# Interface mutations in a minibinder against a bacterial DUF192 domain-containing protein

The target is a bacterial DUF192 domain-containing protein.

Target sequence: MKHLPLLLLPLLAACSPTAPKAEKSSTPATQQAALLPLAIHTAKGTHRFAVETAVTERQQEQGLMFRKAIAADGGMLFPMNPPRTASFWMKNTLIPLDMLFIRTDGSIAFIAANTQPYSREPVSAGVPVTAVLELRGGRAAELGIAEGDRVSWGKCADPAGKSRPGLDFCPPQAR

Starting binder sequence: GELKLVVGDSDDDFDIDKFKKDFGVEDAKVKTIKRKDEDGKEFNLTILHLKDVDDETNDRIFDKFLIQ

A model of the two together, with the target as the first chain:
């Protein structure tokens, strides 16, 4: 009476299904929470912004598509590394934008103001730029921002702020 | 209609024949002009000219070359 059978518990190696390595590697620019300090120096004074950045190809393809509103001191910066002649459009863009095309010396080469929502018309400054800044449509006019005004960002716009590698821009300052 | 699109500013030639094949476009031309930047440095500006391209093909081309 009573043979104890040695129950080999099968070690269920739970192959935990390794969560699929769905590296959704690109975060669209509209989902990025970190904001970049940016300053625009005009004849009427310095205007400060906190902008989203679109640094990857996928972020730049997304841009500000489907946005219903942009904060008055918000926007999106599109760095061009290396600087290049860039063409933009308003496909799937629901609100008017101001597009500011920024030269390597930090001056604004061209402002495409109040671009038409949904427009497929290409927009370019026709010269190499280091970045394009998109603001809420009409914002440049509200603040008196003009072609030739100087732009800086990162620690050059907010020296007390945290450095973001490759996102500091300190153009020569006029004295 | 007709459309102009900046597609580059490099020294390399734009391969118009590959472009026509990739997008199924027959009436496309490319022109390169020399410009100077604010420091007097020369650069090339490569401009693609498109004629009579339907909206779907136009969107595929622009998705390749334009930024949002």

All structures and mutation effects described here are computed, not measured by experiment.

## Step 1: D59E, F62L and I67A

For binding to the target, D59E with F62L and I67A is predicted to be highly detrimental. In the starting binder, helix residue D59 forms a salt bridge with target R120, and F62 rests against target W89 and P122. Loop residue I67 contacts target Q60, F78, M80 and F88. The variant cannot be placed reliably, possibly because smaller side chains remove nonpolar packing. The starting design remains the baseline.

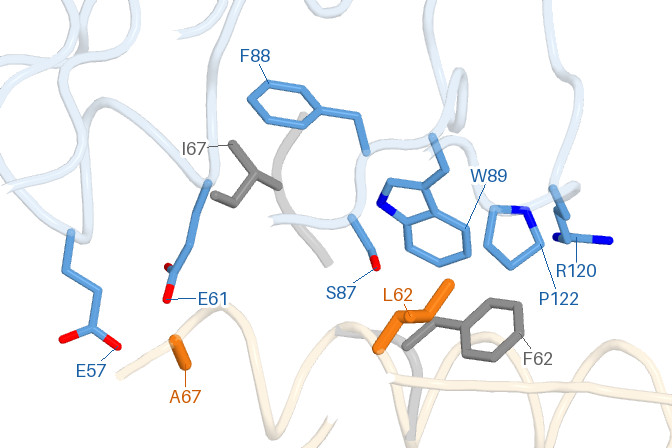
I67A and F62L overlaid on the baseline pose near target F88, W89 and P122, with old side chains gray, new ones orange and target residues blue. Each close-up shows one of several predicted models, with close polar atoms joined by dashes; the text counts only contacts that most of the models share.

## Step 2: D9E and I67A

Relative to the baseline, the D9E/I67A variant greatly reduces predicted binding and is dropped. Binder loop residue D9 originally touches target R84 and hydrogen-bonds to target T85. The new contacts are uncertain, but glutamate may overreach T85, and alanine probably leaves the hydrophobic site around binder position 67 underfilled.

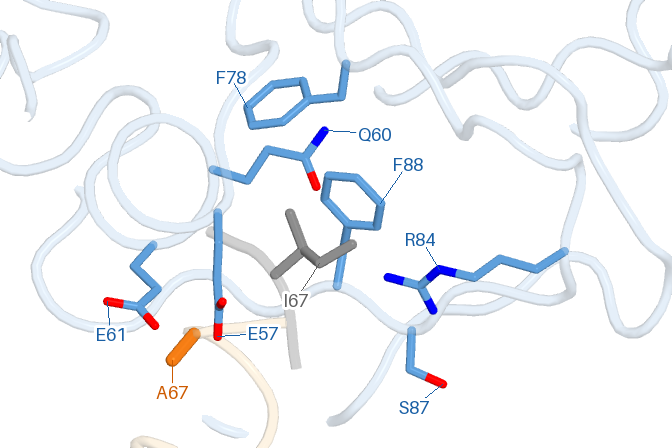
I67A overlaid on the baseline pose, with target Q60, F78 and F88.

## Step 3: F65T and Q68W

With F65T and Q68W, affinity is predicted to fall sharply. Binder helix residue F65 only grazes target S87, whereas the terminal Q68 bonds to the backbone of target Q60 and lies against target E61, Q62, M65 and W89. No dependable binding mode emerges. Tryptophan may crowd this partly polar site, or threonine may destabilize the helix. Neither is kept.

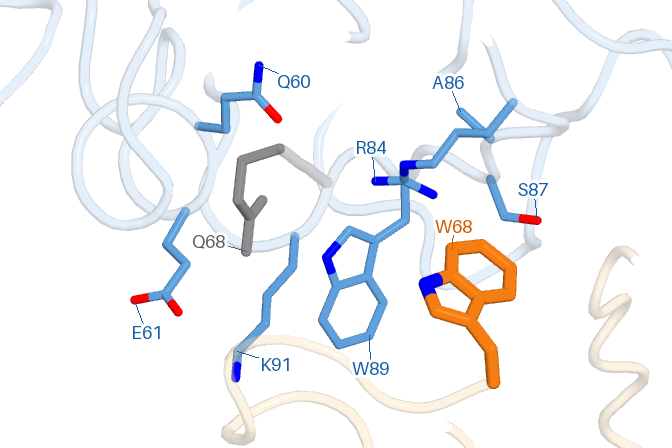
Q68W overlaid on the baseline pose, with target Q60, E61, W89 and K91.

## Step 4: R35L and L66M

Carrying R35L and L66M, the modelled complex appears far less stable than the baseline, which stands. Binder strand residue R35 makes marginal contact with target G126, while loop residue L66 sits against target S87, F88, W89 and P122. The variant's placement is unresolved, and the loss cannot be assigned to either mutation.

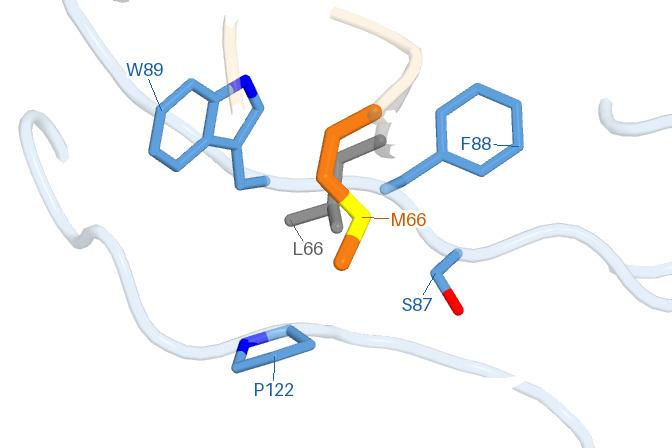
L66M beside target S87, F88, W89 and P122.

## Step 5: R35I

With R35I alone, the binder is predicted to bind much less strongly. It has no well-defined position on the target, and the faint original contact with target G126 does not explain so large an effect. The arginine may support the binder's fold or charge balance, which could also account for step 4. R35 is retained.

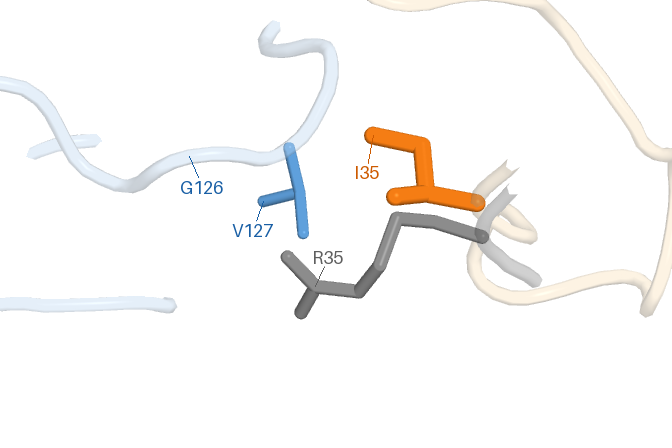
R35I near target G126 and V127.

## Step 6: V6T

V6T is expected to leave binding about as it is. Threonine, similar in shape to valine, preserves this strand position's contact with target T85, but the backbone hydrogen bond to target S87 disappears. Binder L3 loses target P122, while binder Q68 gains hydrogen bonds to target W89 and K91. These changes may cancel, and the baseline keeps V6.

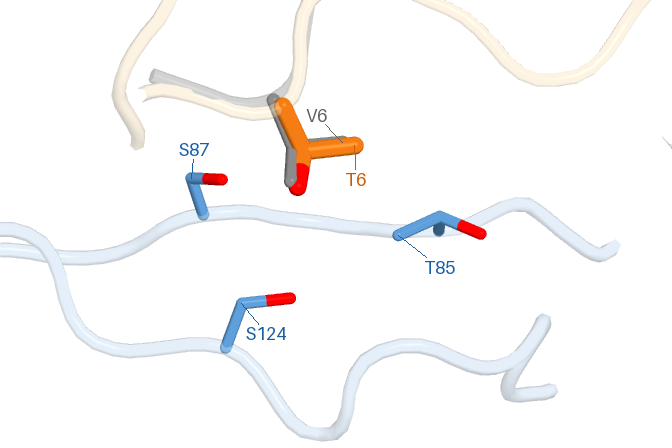
V6T with target T85, S87 and S124.

## Step 7: E38D, L45F and F65Q

For predicted binding, the combination of E38D, L45F and F65Q is strongly detrimental and is discarded. In the baseline, binder loop residue E38 meets target R103, strand residue L45 meets target T85, and F65 skims target S87. No trustworthy new contacts are available. Shorter reach at 38, crowding at 45 or loss of an aromatic ring that supports the fold at 65 could each contribute.

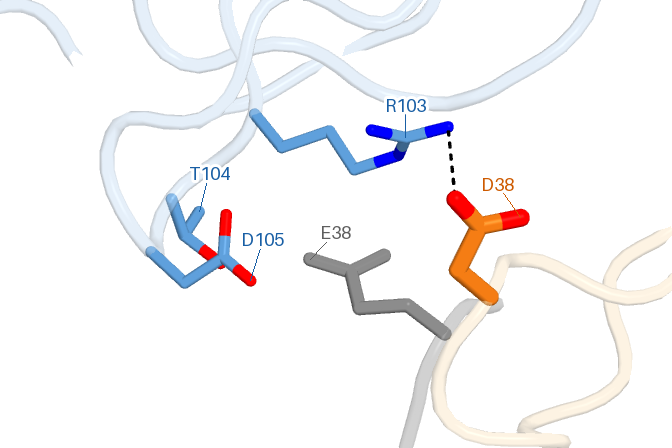
E38D near target R103, T104 and D105.

## Step 8: D9S, F62L and I67A

The D9S/F62L/I67A variant severely reduces computed binding, so the baseline is unchanged. These mutations alter the binder's hydrogen-bonding partner for target T85 and shrink the side chains facing target W89 and F88. Every variant containing I67A has so far lacked a reliable pose, which implicates that mutation without isolating it.

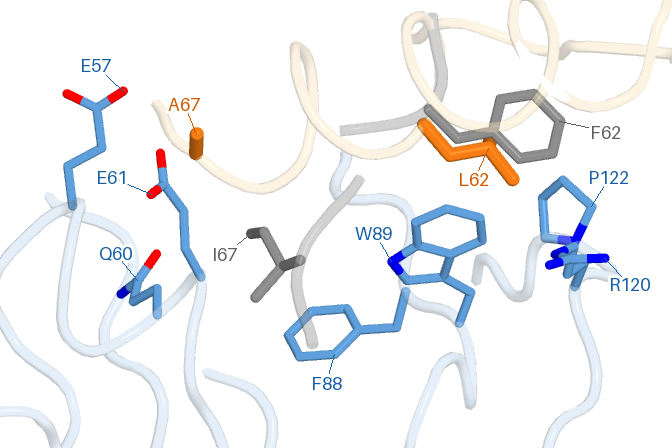
I67A and F62L overlaid on the baseline pose, with target Q60, F88, W89 and P122.

## Step 9: L3Y, D59M and Q68R

With L3Y, D59M and Q68R, predicted affinity decreases, and none is adopted. Binder strand residue L3 originally contacts target P122. Methionine cannot reproduce the salt bridge from binder D59 to target R120, and arginine at the binder's terminus may be repelled by target K91. Both explanations are tentative because the bound arrangement is uncertain.

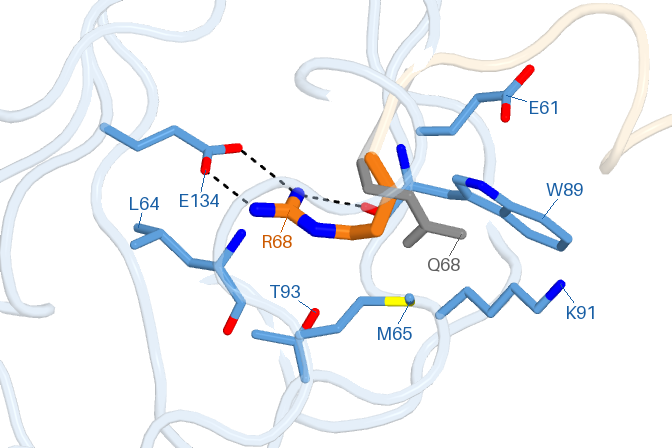
Q68R among target E61, M65, W89, K91 and E134.

## Step 10: V6I and F62L

Carrying V6I and F62L, the modelled complex appears more stable and becomes the baseline. Binder I6 still touches target T85 but lacks the backbone bond to target S87, and binder L62 keeps target W89 while releasing P122. Binder L3 and Q68 also lose target P122 and E61, respectively. These losses do not explain the gain, and neither mutation can be credited alone. Tolerance of F62L here adds to the suspicion on I67A in steps 1 and 8.

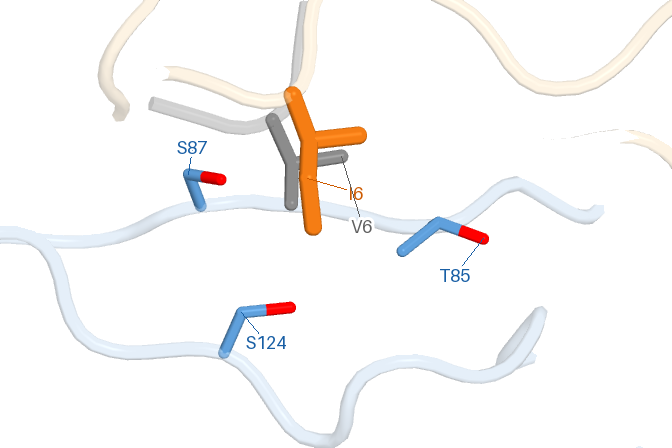
V6I with target T85, S87 and S124.

## Step 11: D59E

With D59E, the binder is expected to bind about as strongly as the baseline. The longer glutamate maintains the salt bridge to target R120, forms one with target K91 and touches target W89. The added contacts bring no clear benefit, perhaps because a more flexible side chain costs more to immobilize. D59 stays.

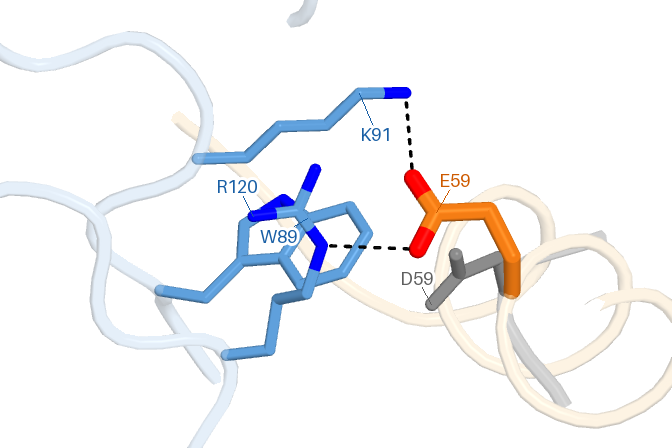
D59E with target W89, K91 and R120.

## Step 12: D9Y

D9Y is expected to weaken binding and is not carried forward. Tyrosine remains against target R84 but loses aspartate's packing and hydrogen bonds with target T85. A new backbone bond from binder G8 to T85 apparently does not compensate. A short, acidic hydrogen-bond acceptor seems better suited to this polar, positively charged patch.

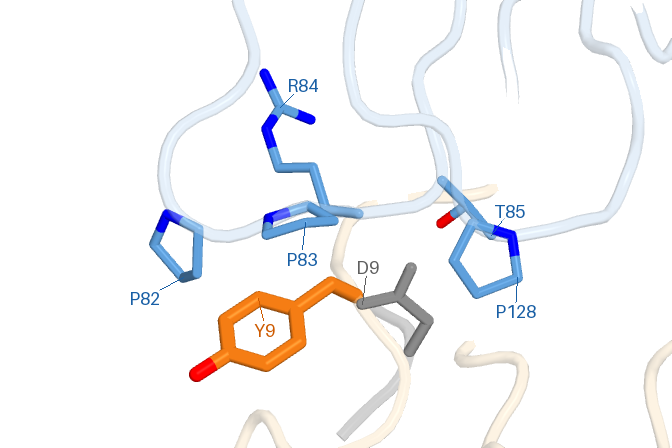
D9Y near target P83, R84 and T85.

## Step 13: L66I

For binding to the target, L66I is predicted to be detrimental, and the baseline holds. Isoleucine contacts target S87, F88, W89 and P122, just as leucine does. Elsewhere, binder L5 loses target P122, and binder Q68 gains a hydrogen bond to the backbone of target K91. Branching close to the main chain may fit poorly where the binder's helix gives way to its terminal loop.

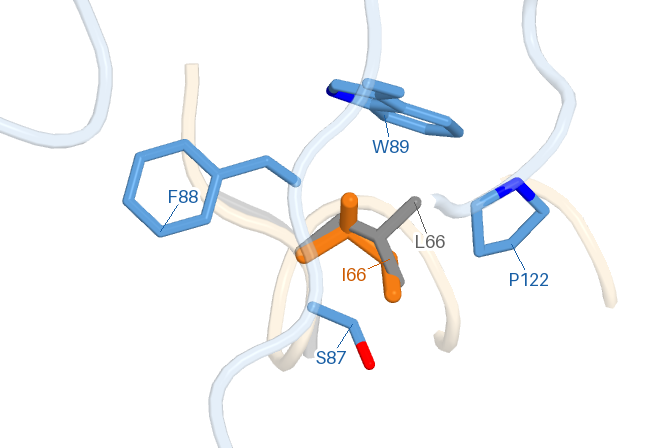
L66I against target S87, F88, W89 and P122.

## Step 14: L66K

Relative to the baseline, L66K greatly reduces predicted binding and is set aside. The variant has no convincing bound pose. Leucine faces a largely nonpolar surface formed by target F88, W89 and P122, where lysine would probably shed water without finding a compensating charge.

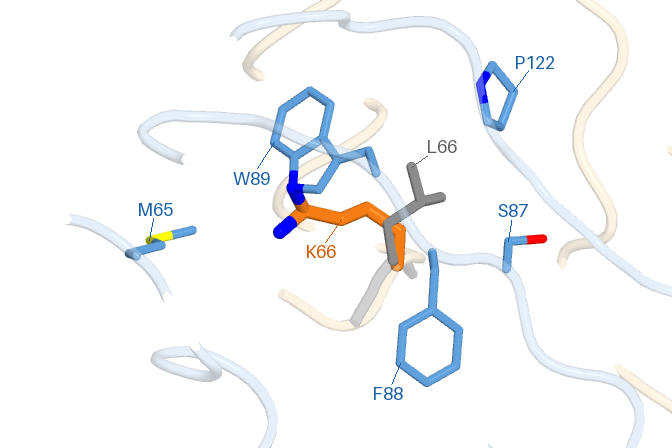
L66K with target M65, F88, W89 and P122.

## Step 15: D39N, N58Q and I67L

With D39N, N58Q and I67L, affinity is predicted to increase, and all three enter the baseline. D39N removes a negative charge from a binder loop near target D105, plausibly easing repulsion. On the binder helix, Q58 hydrogen-bonds to target R120, whereas the shorter asparagine had no persistent contact. Binder L67 loses target F78 but retains packing with target Q60, M80 and F88 and backbone pairing with target S87 and W89. The individual contributions cannot be separated.

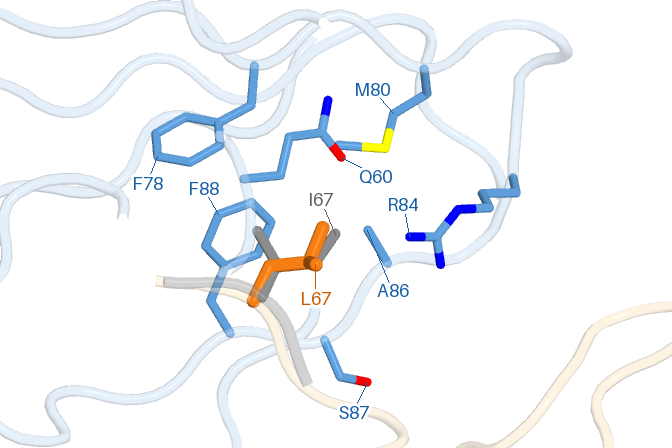
I67L among target Q60, F78, M80 and F88.

## Step 16: L66A

Carrying L66A, the modelled complex appears more stable than the baseline, and the mutation is kept. Alanine touches target S87 and F88 but no longer reaches W89 or P122. Binder I6 trades its contact with target T85 for a backbone bond to target S87. Binder D55 gains a salt bridge with target R120, while binder D63 loses contact with target W89. A small side chain may let the neighbouring strand and helix settle more favorably, consistent with the poorer predictions for isoleucine, lysine and the methionine-containing variant.

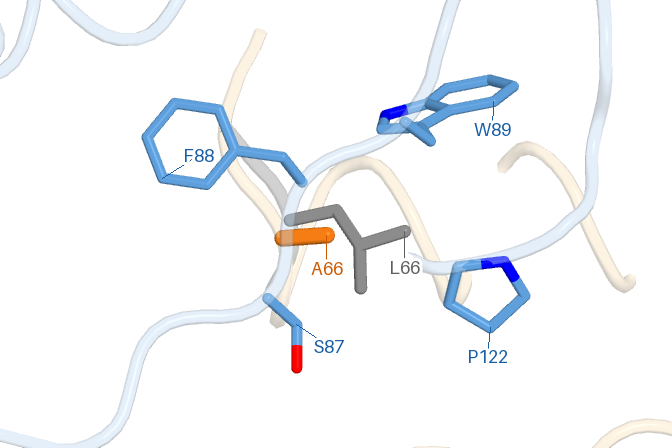
L66A beside target S87, F88, W89 and P122.

## Final design

The best design is that of step 16, carrying V6I, D39N, N58Q, F62L, L66A and I67L. Its predicted binding is far better than that of the starting design, and its interface is modelled with confidence.

Final binder sequence: GELKLIVGDSDDDFDIDKFKKDFGVEDAKVKTIKRKDENGKEFNLTILHLKDVDDETQDRILDKFALQ

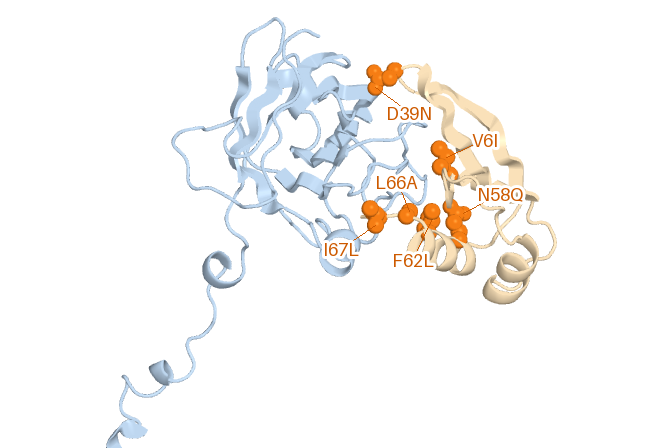
The whole final complex, with the target pale blue, the binder pale orange and side chains that differ from the start as orange spheres.

## What the predictions favor for this target

The predictions favor a binder whose terminal loop pairs its backbone with target S87 and W89 and places leucine or isoleucine at position 67 against target M80 and F88. The adjacent binder position 66 does best with alanine, even though larger residues touch more of the target. Binder L3, L5 and L62 supply nonpolar contact with target P122, and binder F43 covers target V127 and P128, although positions 5 and 43 are untested.

Around this core, the favored residues complement the target's polar groups. Binder D9 hydrogen-bonds to target T85, while binder D55, Q58 and D59 engage target R120, with either acid acceptable at 59. Binder D63 pairs with target K91. The best design also has a neutral residue at 39, near target D105, and keeps glutamine at 68 and arginine at 35, the latter now bonded to the backbone of target G126.

Single mutations argue against lysine or isoleucine at binder position 66, tyrosine at 9 and isoleucine at 35. Alanine at 67, tryptophan or arginine at 68, and polar replacements for binder F65 also look unfavorable, but that evidence comes only from combined mutations.